Researcher: What surface does the binder cover on this target, a DUF4160 domain-containing protein from Actinomycetota?

Modeller: It covers a loop, the strand that follows it and one face of a neighbouring helix. The loop carries acidic side chains, while the helix mixes charged and hydrophobic ones. All structures and outcomes here are computed predictions, with nothing measured in a laboratory.

Researcher: The target sequence is: MSPRWATVGGAGLYFYASEPHQRPHVDVVGPDWNAKIALDTFEVLVSSGKVPPKVIRRTVELLREHQDEAIAAFHATGEHRFPGTLESGENDRD

The starting binder, a nanobody, is: QVQLQESGGGLVQPGGSLRLSCAASGLTVSTYFMGWFRQAPGKEREFVAMIFSNTGSTDYADSVKGRFTISRDNGKNTVYLQMDSLKPEDTAVYYCAAAFVIFSDRRSESNYDSWGQGTQVTVSS

Backbone model:
């Protein structure tokens, strides 16, 4: 079970241990949907379910603002270390 | 408010070249996915090229690969489409488009929420 790194619009942002050499990305998980977002381009790499466009837009805004922290969290998880949580207080951007 | 203004269209002979420009305001071209689409009379609007947010990586429709080049000038907040070896089938209205988010069908126009007015390119012998 991976700890929640941040929350946006009710969706959790997570880093999972992944294959070596995987492109840095974050998992965005909603109640009946999910998406993987690249941390270099911020494109949605893969998605499932009915992804809310507004939640994804706000998630990309957050990731762009905290790109270095997100990349560090991705690498920490790949090294089987705790990725932390995003420090900037409230993460929900309703 | 986001605004996209295309320019550089015109009439050109087959084999000729044109360079389209898309000046942006209300967004930063390096932080958006910027694209060019085109629509010939009686046809659906189709993907031409895009340049990725942040990295500047590019993608092209197969029909234009090797002949067209998308680029950007972040200092002028402008995106370009250099069109070489033009053919009559390239005749269309060309639209600049911008997206903050791209889903996995990256060539789909549904990803793009801001559009220019279009500029006419006519390739005629």

How do they meet?

Modeller: Numbering runs sequentially along each chain, without an antibody scheme. The binder's CDR1 and CDR2 meet the target loop at Asp40, Thr41 and Glu43, and the helix at Arg64. CDR3 lies against the target's Val44 and helix residues Ile56, Arg57, Val60 and Glu61. This design is the current lead.

Researcher: Take Phe52Gly in CDR2. The phenylalanine rests against the target's Thr41 and Glu43. What happens without it?

Modeller: The variant is inferior by the score, and its placement on the target is uncertain. Glycine probably leaves a gap over the target loop and makes CDR2 more flexible.

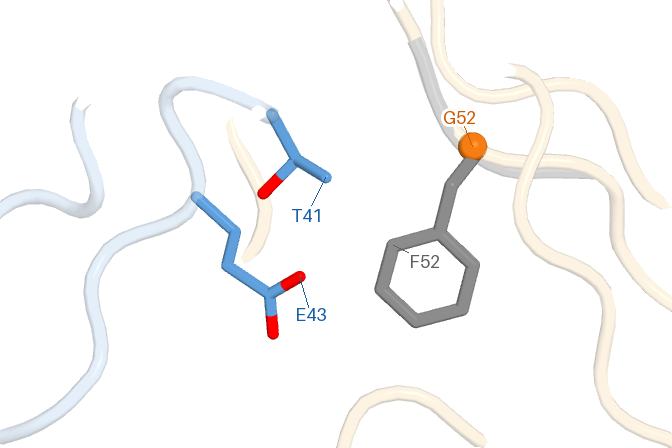
Phe52Gly beside the target's Thr41 and Glu43, with the old side chain gray, the new residue orange and target residues blue. In every panel, a dashed line is a polar contact in that particular model; the text goes by what most predictions agree on, which may be fewer bonds.

Researcher: What about Phe100Tyr in CDR3, where the ring lies on the target's Arg57, Val60 and Glu61?

Modeller: By the score it is far superior, and it becomes the current lead. Tyrosine keeps those contacts and adds a hydrogen bond to the target's Arg64, while the binder's Tyr32 gains one to Arg57. A ring with a polar tip seems to suit a helix face that is both greasy and charged.

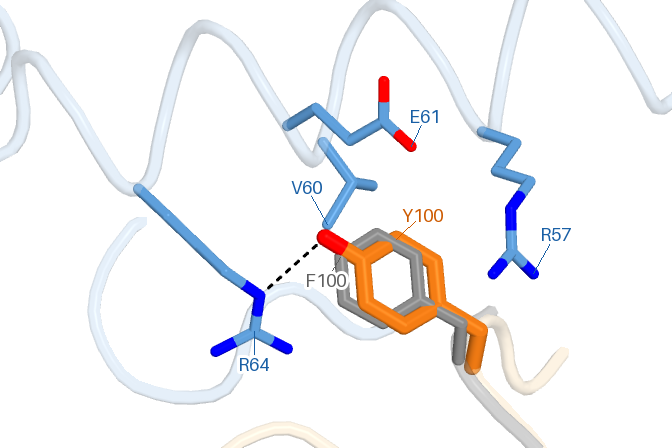
Phe100Tyr with the target's Arg57, Val60, Glu61 and Arg64.

Researcher: And Phe52Thr, again replacing the ring against the target's Thr41 and Glu43?

Modeller: This variant is superior by the score and takes over as the current lead. Threonine touches only Thr41. Given the glycine result, I infer that a side chain is useful here, but a compact one fits better than a large ring.

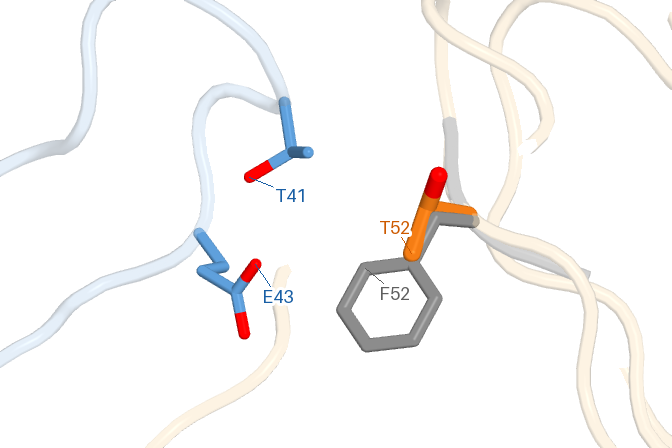
Phe52Thr with the target's Thr41 and Glu43.

Researcher: In CDR3, Ile102 leans on the target's Glu43 and forms a backbone-to-backbone hydrogen bond with Val44. How does Ile102Glu fare?

Modeller: It is far inferior by the score, with no reliable binding arrangement. Glutamate could in principle make the same backbone bond, so the side chain is the likely trouble. It loses isoleucine's hydrophobic, branched shape and brings negative charge near Glu43.

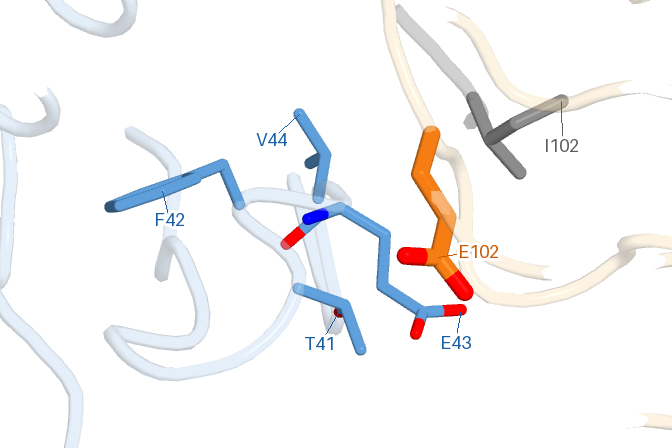
Ile102Glu laid onto the earlier design's pose, with the target's Thr41, Phe42, Glu43 and Val44.

Researcher: Consider Val101Ile/Ile102Glu. Val101 touches the target's Ile56, and Ile102 has those contacts with Glu43 and Val44.

Modeller: The pair also comes out far inferior by the score, without a dependable pose. Ile102Glu does that alone, so we learn only that isoleucine at 101 does not rescue it.

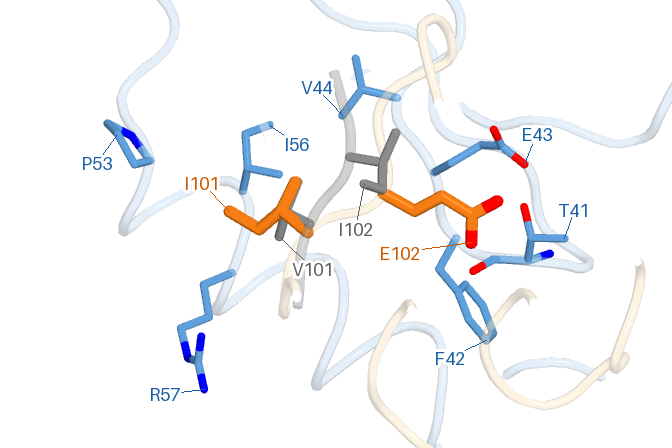
Val101Ile/Ile102Glu laid onto the earlier design's pose, with target residues including Glu43, Val44 and Ile56.

Researcher: Phe33 in CDR1 covers the target's Thr41 and Glu43. What does Phe33Leu do?

Modeller: By the score it is far inferior, and the binder has no convincing placement. Leucine is still hydrophobic, which suggests that the breadth and flatness of the ring matter against this loop.

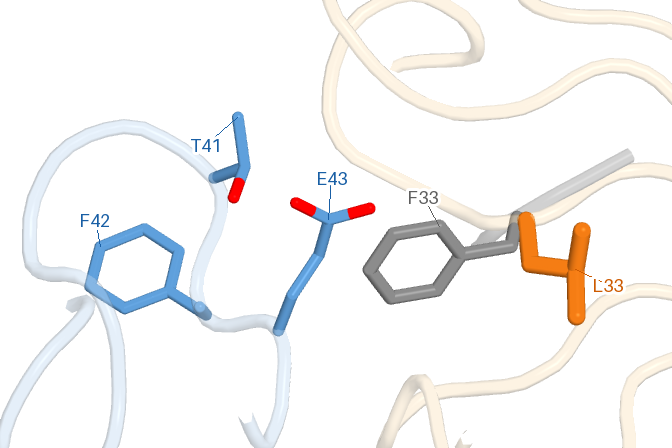
Phe33Leu with the target's Thr41, Phe42 and Glu43.

Researcher: How about Thr31Arg/Tyr100Asn? Thr31 lies against the target's Arg64 and hydrogen-bonds to it through its backbone. Tyr100 bonds to Arg64 too, and covers Arg57, Val60 and Glu61.

Modeller: Together they are far inferior by the score. Both new residues make backbone hydrogen bonds to Arg64, but the packing at both positions disappears. Elsewhere, the binder's Phe33 gains the target's Phe42, Val101 gains Val60, and Phe103 trades Val51 for Pro53. Losing the ring may cost most, but arginine near Arg64 could also be unfavorable.

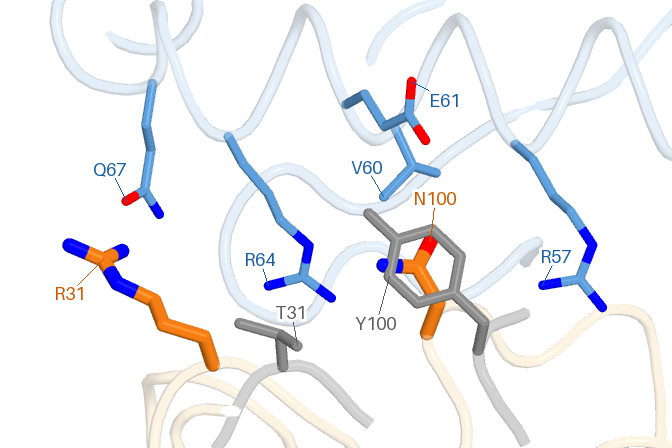
Thr31Arg/Tyr100Asn with the target's Arg57, Val60, Glu61, Arg64 and Gln67.

Researcher: Take Asn54Gly/Tyr100Trp. Asn54 in CDR2 hydrogen-bonds to the backbone of the target's Asp40 and touches Phe42, while Tyr100 has its helix contacts.

Modeller: That variant is far inferior by the score, and its pose is unresolved. Glycine cannot offer a side-chain hydrogen bond, and tryptophan may be too bulky against the helix. Either could be responsible.

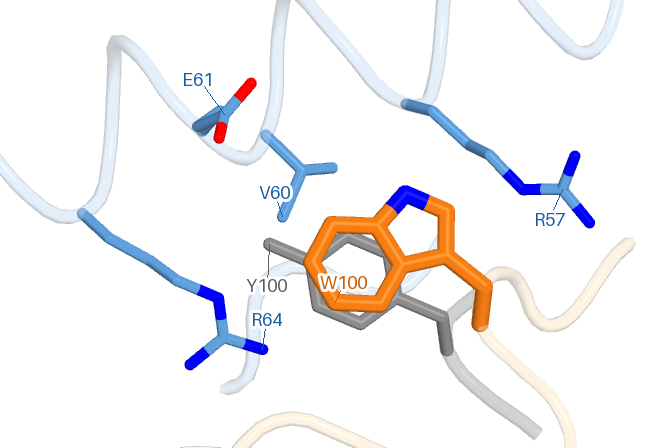
Tyr100Trp with the target's Arg57, Val60, Glu61 and Arg64.

Researcher: What of Thr52Asn/Arg106Tyr? Thr52 touches the target's Thr41. Arg106 in CDR3 forms a salt bridge with the target's Glu43, though it also sits near the like-charged Arg23.

Modeller: The result is far inferior by the score, with no trustworthy pose. Tyrosine cannot form the salt bridge, and asparagine lacks threonine's methyl group for packing. This variant cannot separate the two effects.

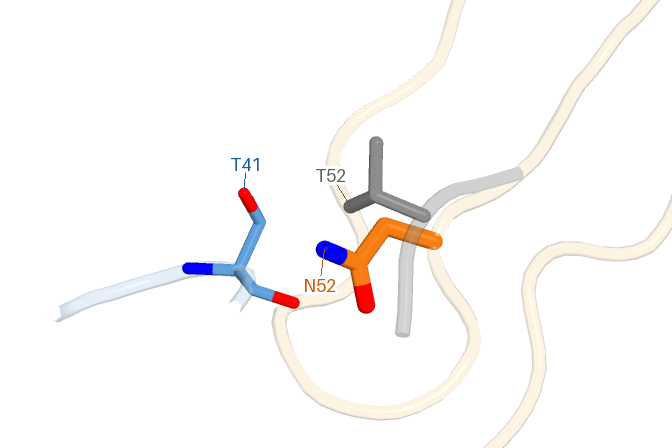
Thr52Asn laid onto the earlier design's pose, with the target's Thr41.

Researcher: And Ile102His, at the residue that touches the target's Glu43 and pairs with the Val44 backbone?

Modeller: By the score, histidine is far inferior, and the complex is again uncertain. Since it is usually uncharged, repulsion cannot be the whole story at this position. Isoleucine's hydrophobic bulk and preference for an extended backbone may support the pairing with Val44.

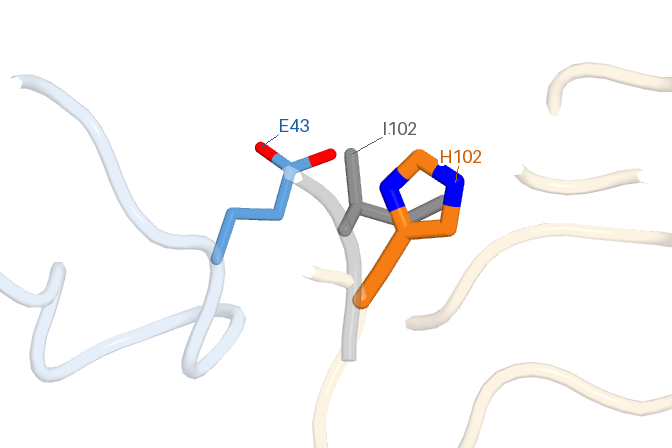
Ile102His with the target's Glu43.

Researcher: Consider Ser57Asp/Ser104Pro. The binder's Ser57 in CDR2 has no consistent target contact, and Ser104 in CDR3 only grazes the target's Val44.

Modeller: This pair is superior by the score, so both edits enter the current lead. Pro104 settles against the target's Val44 and Leu45, while Asp57 just brushes Thr41. Proline offers a nonpolar surface and may stiffen CDR3, making it the likelier contributor, but neither edit appears alone.

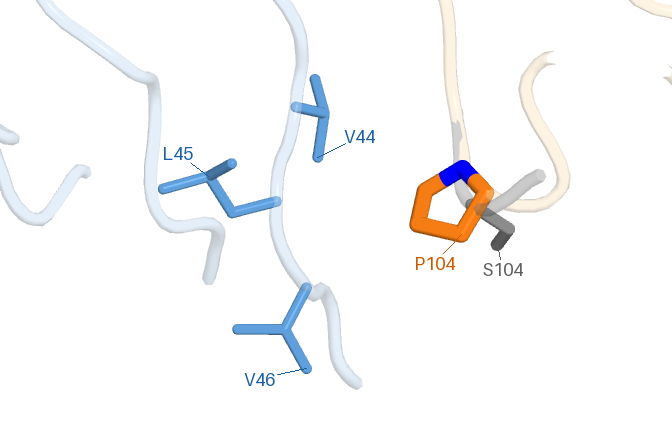
Ser104Pro with the target's Val44, Leu45 and Val46.

Researcher: What happens with Tyr32Glu/Thr55Lys? Tyr32 in CDR1 hydrogen-bonds to the target's Arg57, and Thr55 in CDR2 rests on Asp40 and Thr41.

Modeller: It ranks as far inferior by the score, with no settled placement. The new charges look complementary to Arg57 and Asp40, but charge matching also needs suitable geometry. Losing the ring or the snug threonine could outweigh any attraction.

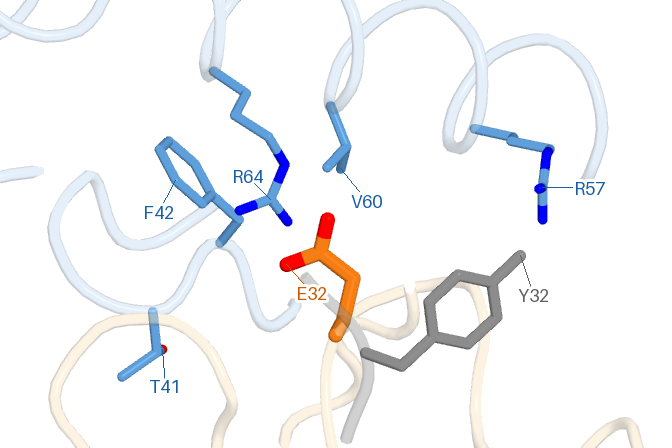
Tyr32Glu laid onto the earlier design's pose, with the target's Thr41, Phe42, Arg57, Val60 and Arg64.

Researcher: How about Ser30Asp/Ser53Tyr? Ser30 in CDR1 skims the target's Arg64. Ser53 in CDR2 hydrogen-bonds to Arg64 and the Thr41 backbone.

Modeller: The variant is inferior by the score. Asp30 finds no lasting contact, and Tyr53 lies against Phe42 and Arg64 without serine's hydrogen bonds. The binder's Ile102 picks up the target's Glu43, while Pro104 loses Leu45. The added packing probably fails to replace a polar link between loop and helix, though Asp30 may share the blame.

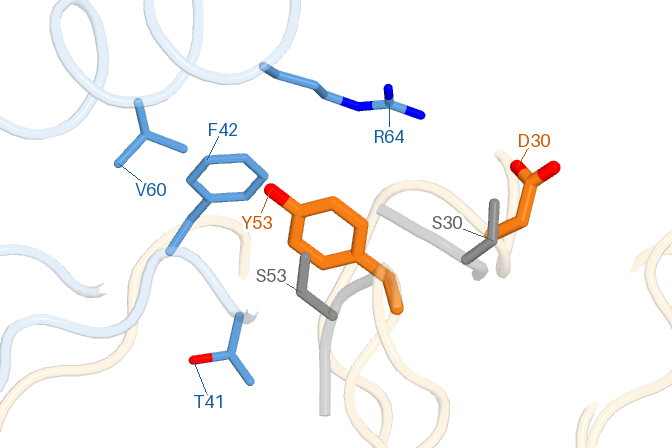
Ser30Asp/Ser53Tyr with the target's Thr41, Phe42, Val60 and Arg64.

Researcher: And Tyr100His? In the current lead, Tyr100 covers the target's Arg57, Val60 and Glu61.

Modeller: By the score it is inferior. Histidine touches the same residues, but the binder's Tyr32 loses its hydrogen bond to Arg57. That bond arrives with Tyr100, so tyrosine may help position its neighbours in a way that phenylalanine and histidine do not.

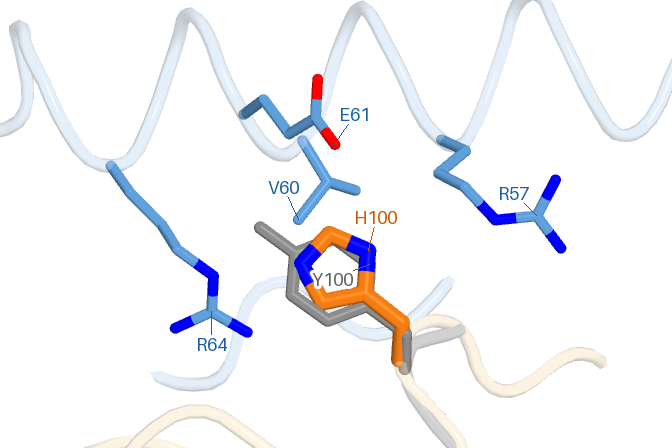
Tyr100His with the target's Arg57, Val60, Glu61 and Arg64.

Researcher: Take Ile102Asn/Phe103Thr in CDR3. Ile102 pairs with the target's Val44 backbone, and Phe103 nestles against Val44, Val51 and Ile56.

Modeller: This one is far inferior by the score and yields no credible pose. Smaller, more polar residues probably serve that hydrophobic patch poorly. Since other replacements of Ile102 are damaging alone, the share due to Phe103Thr is unknown.

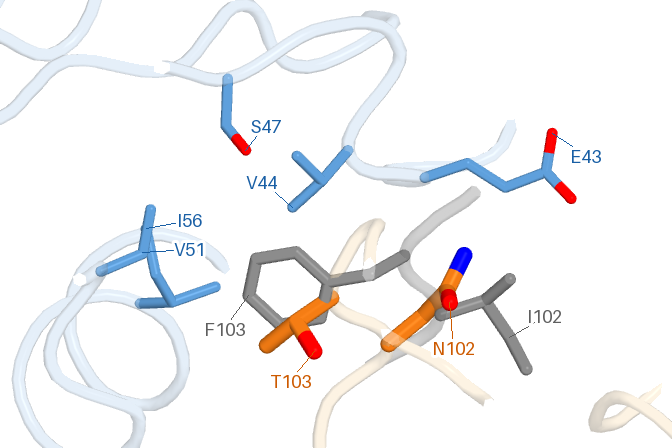
Ile102Asn/Phe103Thr with the target's Glu43, Val44, Ser47, Val51 and Ile56.

Researcher: What about Tyr32Ala/Thr55Ile? Tyr32 bonds to the target's Arg57, and Thr55 touches Asp40 and Thr41.

Modeller: The combination is inferior by the score. Ile55 keeps threonine's contacts, but Ala32 has no persistent partner. The binder's Asn54 gains packing against Asp40, and Ile102 against Glu43. Meanwhile, Phe33 loses Thr41, Ser53 loses its bond to the Thr41 backbone, and Tyr100 loses Val60. The interface seems to shift, and either edit could drive that.

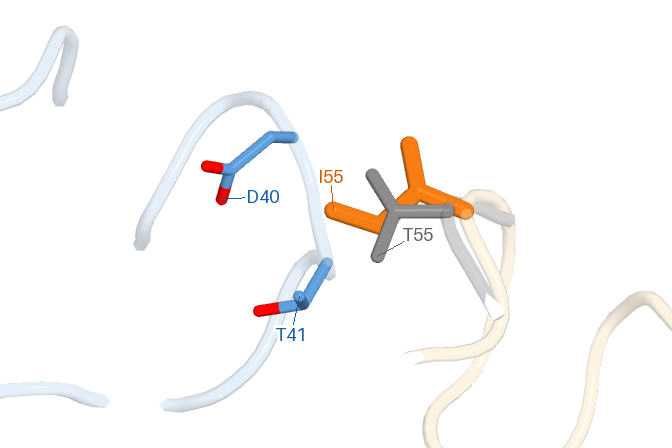
Thr55Ile with the target's Asp40 and Thr41.

Researcher: And Arg106Gly, at the residue forming the salt bridge with the target's Glu43?

Modeller: By the score it is far inferior. Gly106 makes no stable contact, and the binder's Pro104 comes away from the target's Val44 and Leu45. Losing the charge pair while adding flexibility plausibly loosens this stretch of CDR3.

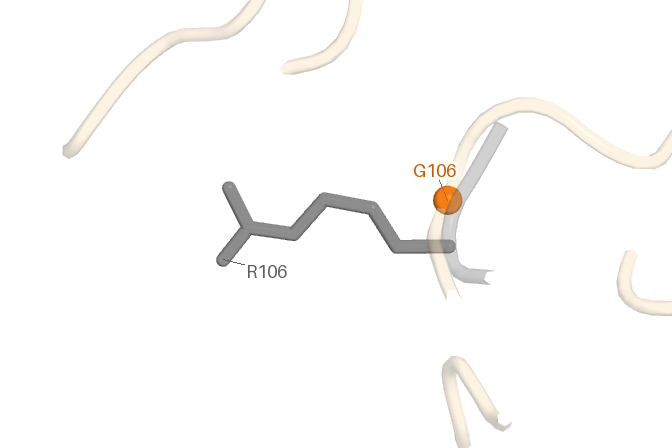
Arg106Gly, with the old binder laid onto the new pose and no target residue close enough to be drawn.

Researcher: Which design is best overall?

Modeller: The one carrying Phe52Thr/Ser57Asp/Phe100Tyr/Ser104Pro. It is far superior to the start by the score, and its interface is predicted with confidence. Its sequence is: QVQLQESGGGLVQPGGSLRLSCAASGLTVSTYFMGWFRQAPGKEREFVAMITSNTGDTDYADSVKGRFTISRDNGKNTVYLQMDSLKPEDTAVYYCAAAYVIFPDRRSESNYDSWGQGTQVTVSS

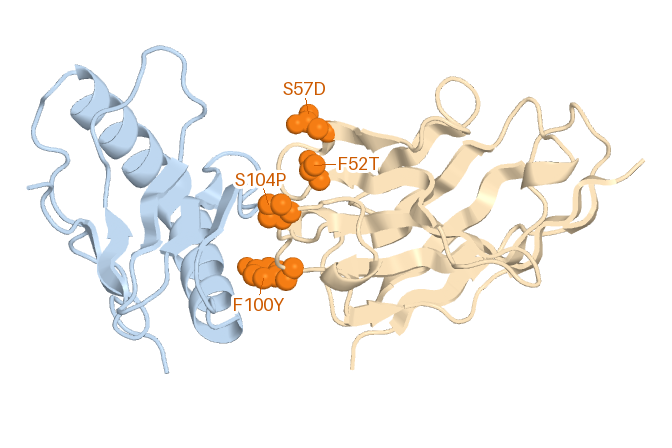
The whole final complex, with the target pale blue, the binder pale orange and side chains that differ from the start as orange spheres.

Researcher: So what does this target want from a binder?

Modeller: Against the target helix, the predictions favor tyrosine at binder position 100, with Tyr32 bonded to Arg57 and Thr31 against Arg64. Tyr100's own bond to Arg64 is absent from the final model, so it may not be essential. Around the target's Val44, Leu45, Val51 and Ile56, they favor a nonpolar CDR3 stretch of Val101, Ile102, Phe103 and Pro104, with isoleucine making the backbone bond to Val44.

On the target loop, they favor an aromatic ring at binder position 33, a compact threonine at 52, and arginine at 106 to pair with Glu43. The small polar Ser53, Asn54 and Thr55 complete that contact, although their evidence comes only from paired edits.

The predictions argue against polar or charged replacements at 102, leucine at 33, histidine at 100, and glycine at 52 or 106. They also give no support to trading an existing hydrogen bond for extra bulk or a seemingly complementary charge.